Client: What is the target?

Consultant: It is a protein from Marivita containing a C-terminal domain of the kind found in DnaA, the chromosomal replication initiator. The sequence may cover just one domain.

Client: Where does a binder sit on it? These are the sequences.

Target: MDQERQILEYTAEYYRITVNDLVSSTRRRHIARPRQCAYLLCHELLRRGWSDIARTFGGRHHVTIMDGVQAVADRNDRREQAFLAAARAHFKRQMGF

Starting nanobody: QVQLAESGGGLVQAGGSLRLSCAASGRTDSLLALGWFRQAPGKERDFVAGIFLINGQAYYADSVKGRFTITRDNYKNTLYLQMDSLKPEDTAVYYCKGTALDPVSGELISVWGQGTLVTVSS

The predicted pose of the binder on its target:
């Protein structure tokens, strides 16, 4: 299974939503915020460019991806940061480090 | 593909310092992480230090924290391991490892260098 799909599945499982939710157009907060965290992980862990990430998430504009990643940073939400820390640790182990 | 070449190994007395280099070549834009492993005689290959390339976040094994520092060249193709306060137990063959993402399959690919010997005498 490719690593991008694994990030989507990891995020969906953690937040108890579906991968279809993550790639959908919905702007509902309980979907949109985990989706933005997944943008950040795809960029940070897989070196994906903004346009590549935008294609994965339903063909969004790359500026939407950039804004989403910035929103995660700006919120500095404790629960989102705990998720990101857990995801980083999980995928570090999968990279063999 | 990516190729890794280590250099900088040698003989040094306990308490001394060495700097190892790992030069990456080929499709280096596919690399996600680079790191160092070591294998002492009769032992398995162990993690020493690594770095995620996009954010520069470094990780160290407990046995080397405070003594070893990972850095990379501003040109992005060479990873360094500065080894200070060396001990006889640091004696090992040091290997550079890269983890790359195959852009077609999306799967992880491991790449290893040939290794460089570090001997720390008491």

Consultant: It sits across the target's helical residues Gln3, Glu44, Leu46 and Lys92, the loop residue Arg47, and the chain's end at Met95 and Phe97. Numbering is sequential along each chain, with no antibody scheme. Every structure and binding verdict here is computed, not measured.

Client: The binder's Gly35, in CDR1, grazes target Phe97. Tell me plainly whether G35Y helps or harms predicted binding.

Consultant: It harms it badly, leaving no reliable pose. There is probably no room for a ring where glycine sits. The starting nanobody remains the working design.

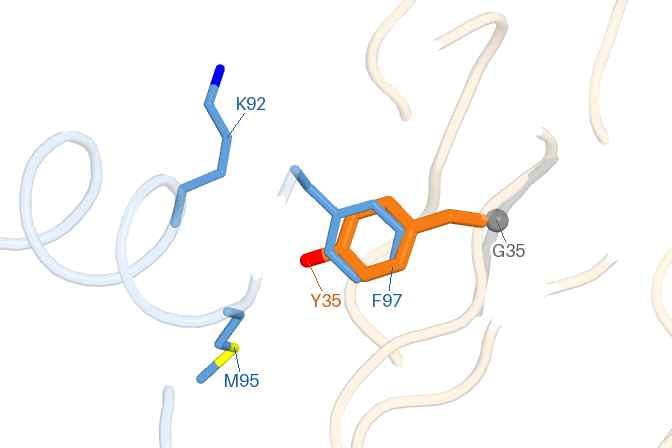
G35Y laid onto the earlier pose near Lys92, Met95 and Phe97, with the old side chain gray, the new one orange and target residues blue. Each close-up shows one of several predicted models, with close polar atoms joined by dashes; some don't hold up in repeat predictions, and the text doesn't count them.

Client: Ile54, in CDR2, rests against target Glu44 and Arg47. Assess whether the I54L variant is likely to gain or lose affinity.

Consultant: It is predicted to gain, and becomes the working design. Leucine keeps those contacts and adds target His43, perhaps because branching farther from the backbone suits this surface.

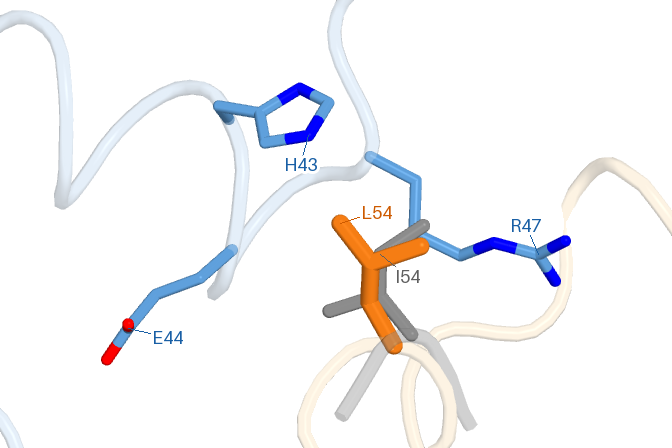
I54L beside target His43, Glu44 and Arg47.

Client: Leu34, in CDR1, hardly reaches target Phe97. Does L34M improve complementarity?

Consultant: Yes, modelled binding improves, and the change stays. Methionine is just as distant, so any effect is probably indirect. The binder's Phe52 gains target Arg88 and its Asn55 gains Glu44, while its Leu101 leaves Leu46.

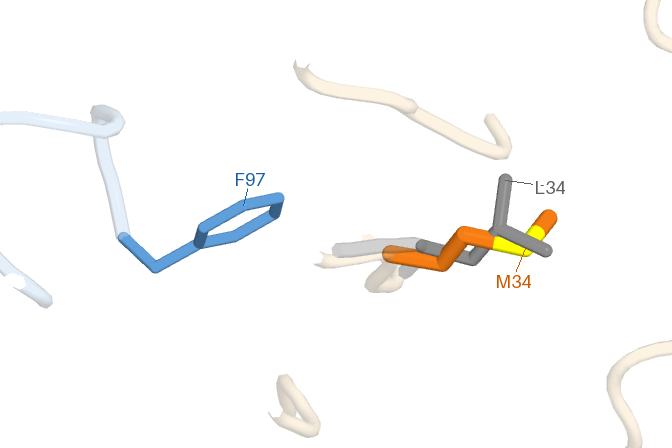
L34M near target Phe97.

Client: In CDR2, Phe52 touches target Leu45, Arg88, Lys92 and Met95. In CDR3, Thr99 lies against Met95 and hydrogen-bonds to its backbone, and Leu101 touches Gln3. Tell me what F52W, T99V and L101R together do to affinity.

Consultant: They raise predicted affinity, and all enter the working design. Trp52 adds target Phe91 and hydrogen-bonds to the Arg88 backbone. Val99 gives up the hydrogen bond but touches both Met95 and Phe97. Arg101 hydrogen-bonds to Gln3, though it lies against the similarly charged Arg48. Fuller nonpolar packing may explain the gain, but no single change can be credited.

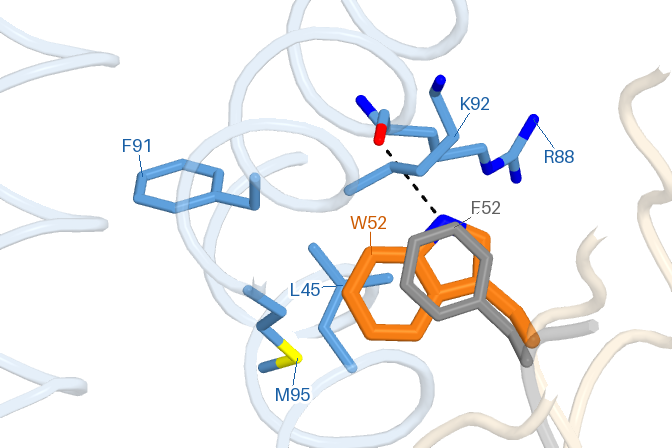
F52W among target Leu45, Arg88, Phe91, Lys92 and Met95.

Client: Asn55, in CDR2, touches and hydrogen-bonds to target Glu44. Should N55W go into affinity maturation?

Consultant: No, it is predicted to undermine binding severely. Tryptophan touches Glu44 and Arg88 without that hydrogen bond, and the binder's Trp52 loses its bond to Arg88. A small polar group seems to suit this acidic neighbor better.

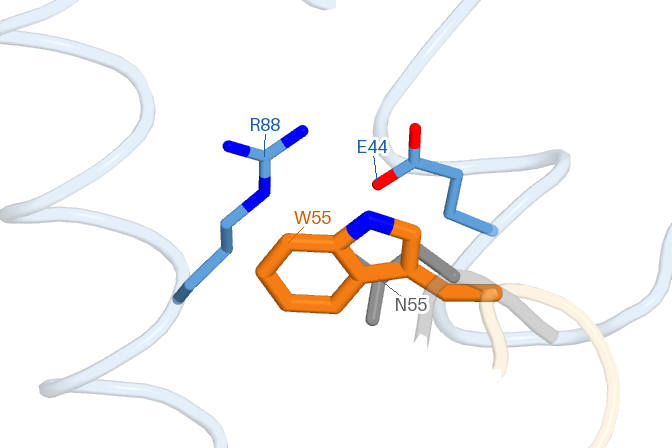
N55W beside target Glu44 and Arg88.

Client: Ala33, in CDR1, touches target Phe97. Does A33I help or harm?

Consultant: It helps in the model, so we keep it. Isoleucine spans target Lys92, Met95 and Phe97, and the binder's framework Phe47 now reaches Lys92. The larger nonpolar side chain probably fills space that alanine leaves empty.

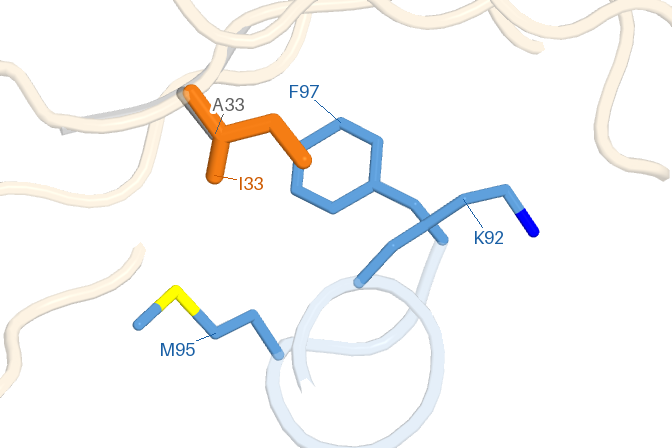
A33I against target Lys92, Met95 and Phe97.

Client: In CDR1, Leu31's backbone hydrogen-bonds to target Arg47, Ile33 has those contacts, and Met34 skims Phe97. Is a variant with L31F, I33D and M34L likely to gain or lose affinity?

Consultant: It is expected to lose heavily, with no dependable pose, so we drop it. Burying a charge against Met95 and Phe97 could be costly, and M34L undoes an earlier gain, but their effects cannot be separated.

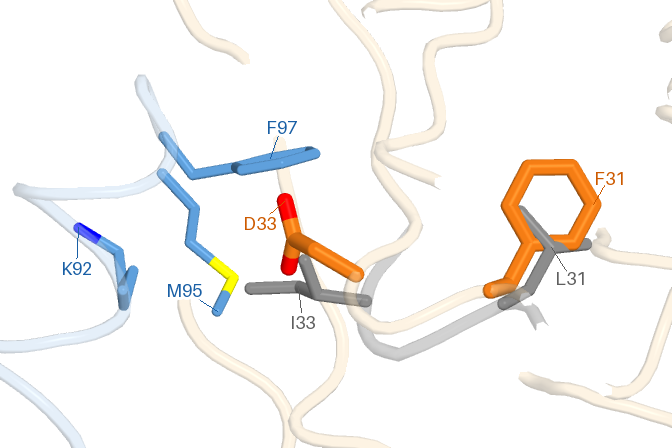
I33D and L31F laid onto the earlier pose, with target Lys92, Met95 and Phe97.

Client: Gly50, in CDR2, only brushes target Phe97. Does G50T improve the fit?

Consultant: No, predicted binding is about the same, and glycine stays. Threonine meets target Lys92 and Phe97 while the binder's Phe47 loses Lys92, which may be an even trade.

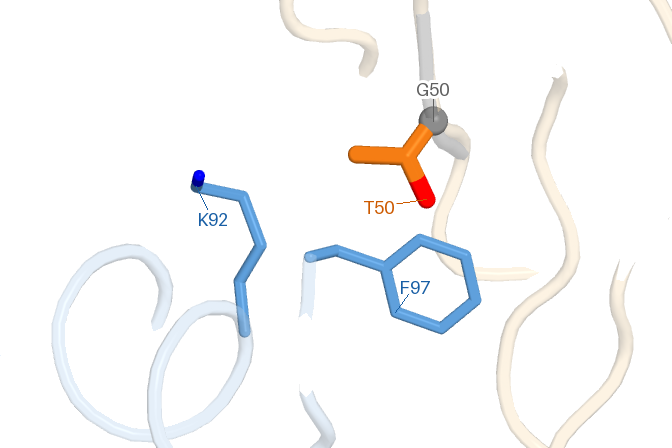
G50T beside target Lys92 and Phe97.

Client: Leu54 lies against target His43, Glu44 and Arg47. What does L54W do to affinity?

Consultant: It lowers predicted affinity sharply, so leucine stays. Tryptophan loses His43, the binder's Ile33 and Phe47 lose Lys92, and its Arg72 nears the target's positive Arg47. The ring seems too bulky, and a new salt bridge from binder Arg101 to target Asp2 does not compensate.

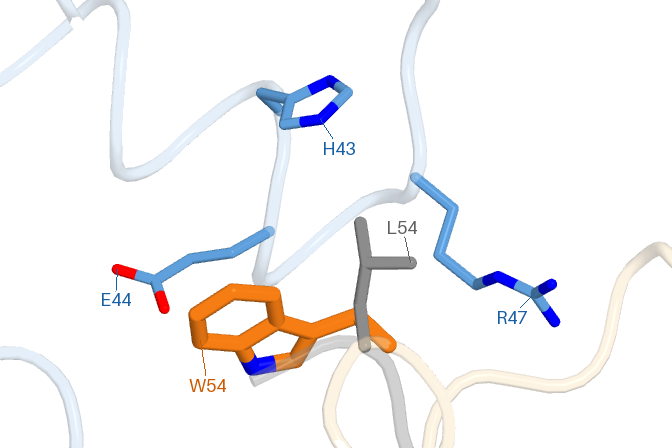
L54W beside target His43, Glu44 and Arg47.

Client: Tyr59, in CDR2, rests on target Ala89 and Lys92. Should Y59V go into the maturation round?

Consultant: No, modelled binding is far weaker. The binder shifts, placing Val59 against target His62 and Met66 and losing hydrogen bonds to Arg88 and Gln3. Tyrosine's long, flat side chain probably helps hold the original orientation.

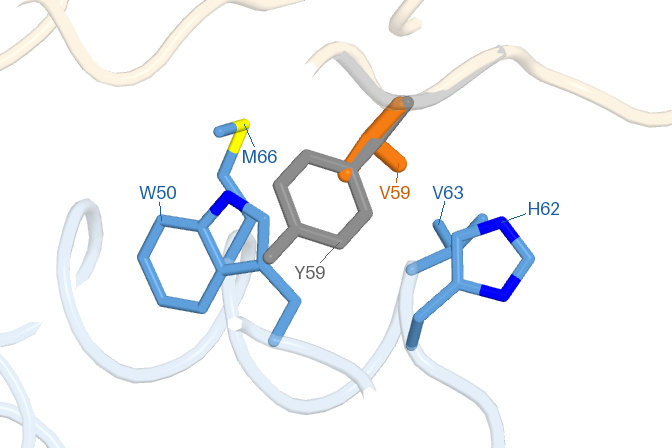
Y59V, with the old binder laid onto the new pose, near target Trp50, His62, Val63 and Met66.

Client: Gly106, in CDR3, hydrogen-bonds through its backbone to target Gln3. Plainly, does G106N help or harm?

Consultant: Neither, really, in the prediction, so glycine stays. Asparagine makes the same backbone bond, and its side chain apparently adds little.

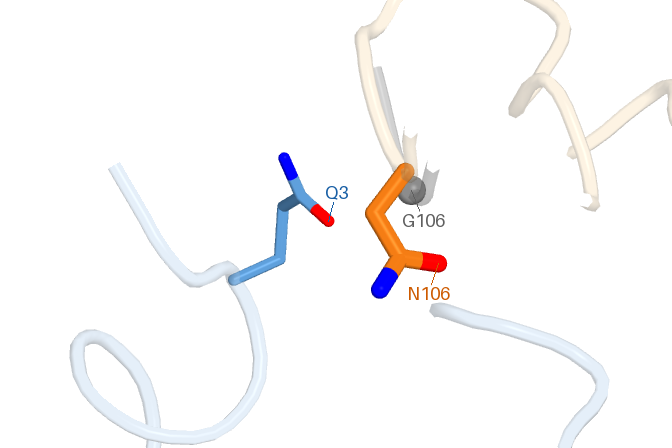
G106N beside target Gln3.

Client: Gly35 still grazes target Phe97. On the present working design, would G35Y gain or lose affinity?

Consultant: It is predicted to lose a great deal, again without a credible pose, and is set aside. The intervening changes seem to have opened no room for tyrosine.

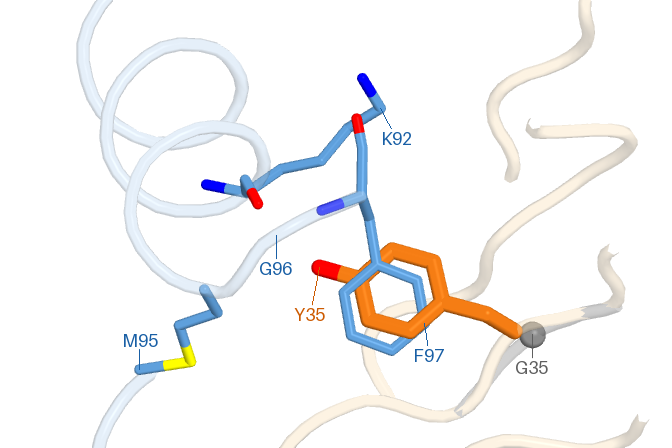
G35Y laid onto the earlier pose near target Lys92, Met95, Gly96 and Phe97.

Client: Back at Gly50, with its faint contact to target Phe97, does G50Y improve complementarity?

Consultant: No, computed binding worsens greatly, so we leave it out. Tyrosine reaches target Lys92 and Phe97, but the binder's Phe47 loses both, and Trp52 loses its bond to Arg88. Threonine fits here, whereas a ring apparently crowds out its neighbors.

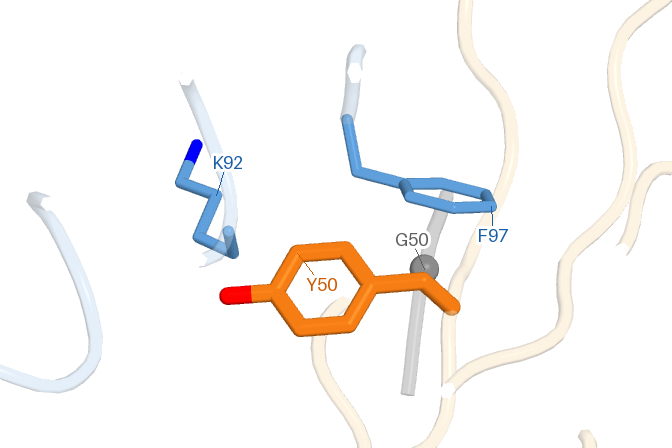
G50Y beside target Lys92 and Phe97.

Client: Leu54 still touches target His43, Glu44 and Arg47. Tell me what L54M does to affinity.

Consultant: It leaves predicted affinity essentially unchanged, and leucine stays. Methionine keeps the same partners. Both reach His43, unlike isoleucine and tryptophan, which suggests that shape matters more than added bulk.

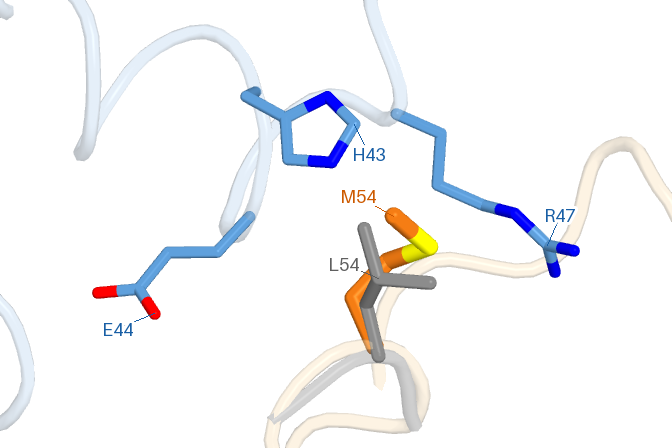
L54M beside target His43, Glu44 and Arg47.

Client: Leu31 hydrogen-bonds to target Arg47 through its backbone. Should L31W go forward?

Consultant: It is optional, since predicted binding barely moves, and we keep leucine. The backbone bond survives, probably because it needs no particular side chain. Binder Arg101 gains a hydrogen bond to target Leu46, while binder Lys97 loses one to Met95 and some nearby packing loosens.

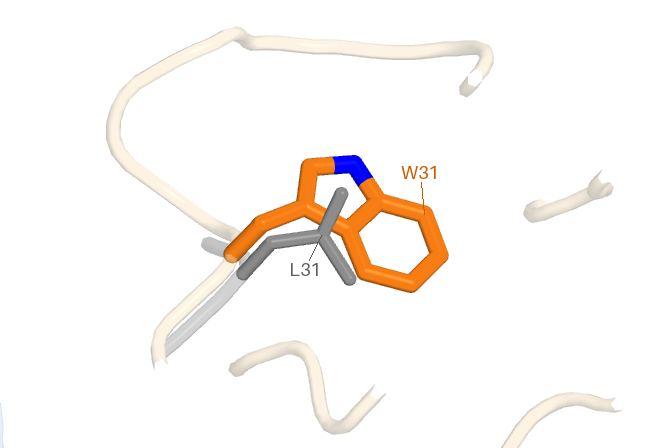
L31W, with no target residue close enough to be drawn.

Client: Asp29, in CDR1, is at the fringe of target Arg47. Does D29M help or harm?

Consultant: Neither, by the model, so aspartate stays. Methionine hardly reaches Arg47 either, and the position seems too peripheral for its charge to matter.

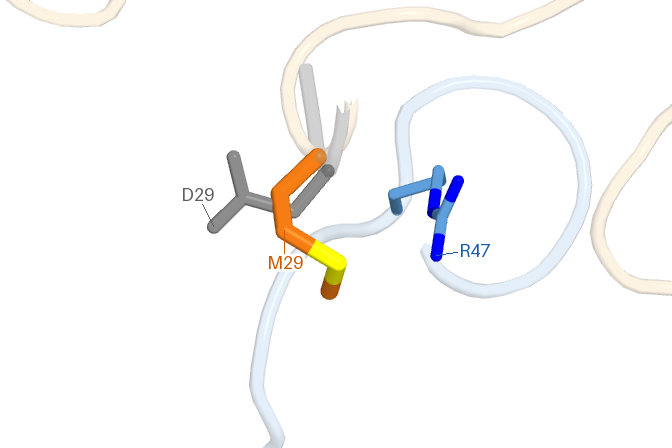
D29M near target Arg47.

Client: Which design comes out best overall?

Consultant: The one carrying A33I, L34M, F52W, I54L, T99V and L101R. It is predicted to bind far better than the start, with a confidently modelled interface in which its Arg101 also forms a salt bridge with target Glu4.

Final nanobody: QVQLAESGGGLVQAGGSLRLSCAASGRTDSLLIMGWFRQAPGKERDFVAGIWLLNGQAYYADSVKGRFTITRDNYKNTLYLQMDSLKPEDTAVYYCKGVARDPVSGELISVWGQGTLVTVSS

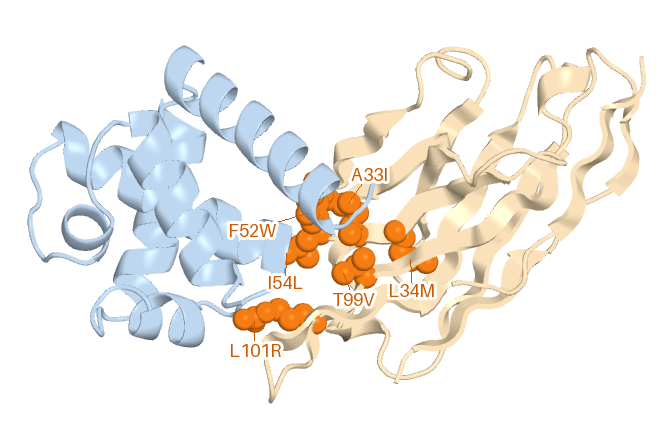
The whole final complex, with the target pale blue, the binder pale orange and side chains that differ from the start as orange spheres.

Client: What does this target want from a binder?

Consultant: The predictions favor nonpolar packing around the target's Lys92, Met95 and Phe97. The binder supplies it through Leu32, Ile33, Trp52, Val99 and Leu108, along with framework Phe37 and Phe47. Tyr59 appears to steady the pose at target Ala89 and Lys92, and methionine is preferred to leucine at binder position 34.

Toward the target's His43, Glu44 and Arg47, they favor leucine or methionine at binder position 54 and a small hydrogen-bonding residue such as asparagine at 55. The binder's Arg101 offers a polar partner to target Gln3 and Glu4, although its separate worth, like that of Trp52 and Val99, is untested. Binder positions 29, 31 and 106 look tolerant, the latter two bonding through their backbones.

The predictions argue against large rings at binder positions 35, 50, 54 and 55, against shrinking Tyr59 to valine and, less certainly, against a charge at 33. Added bulk appears useful only where it fills a gap without displacing its neighbors.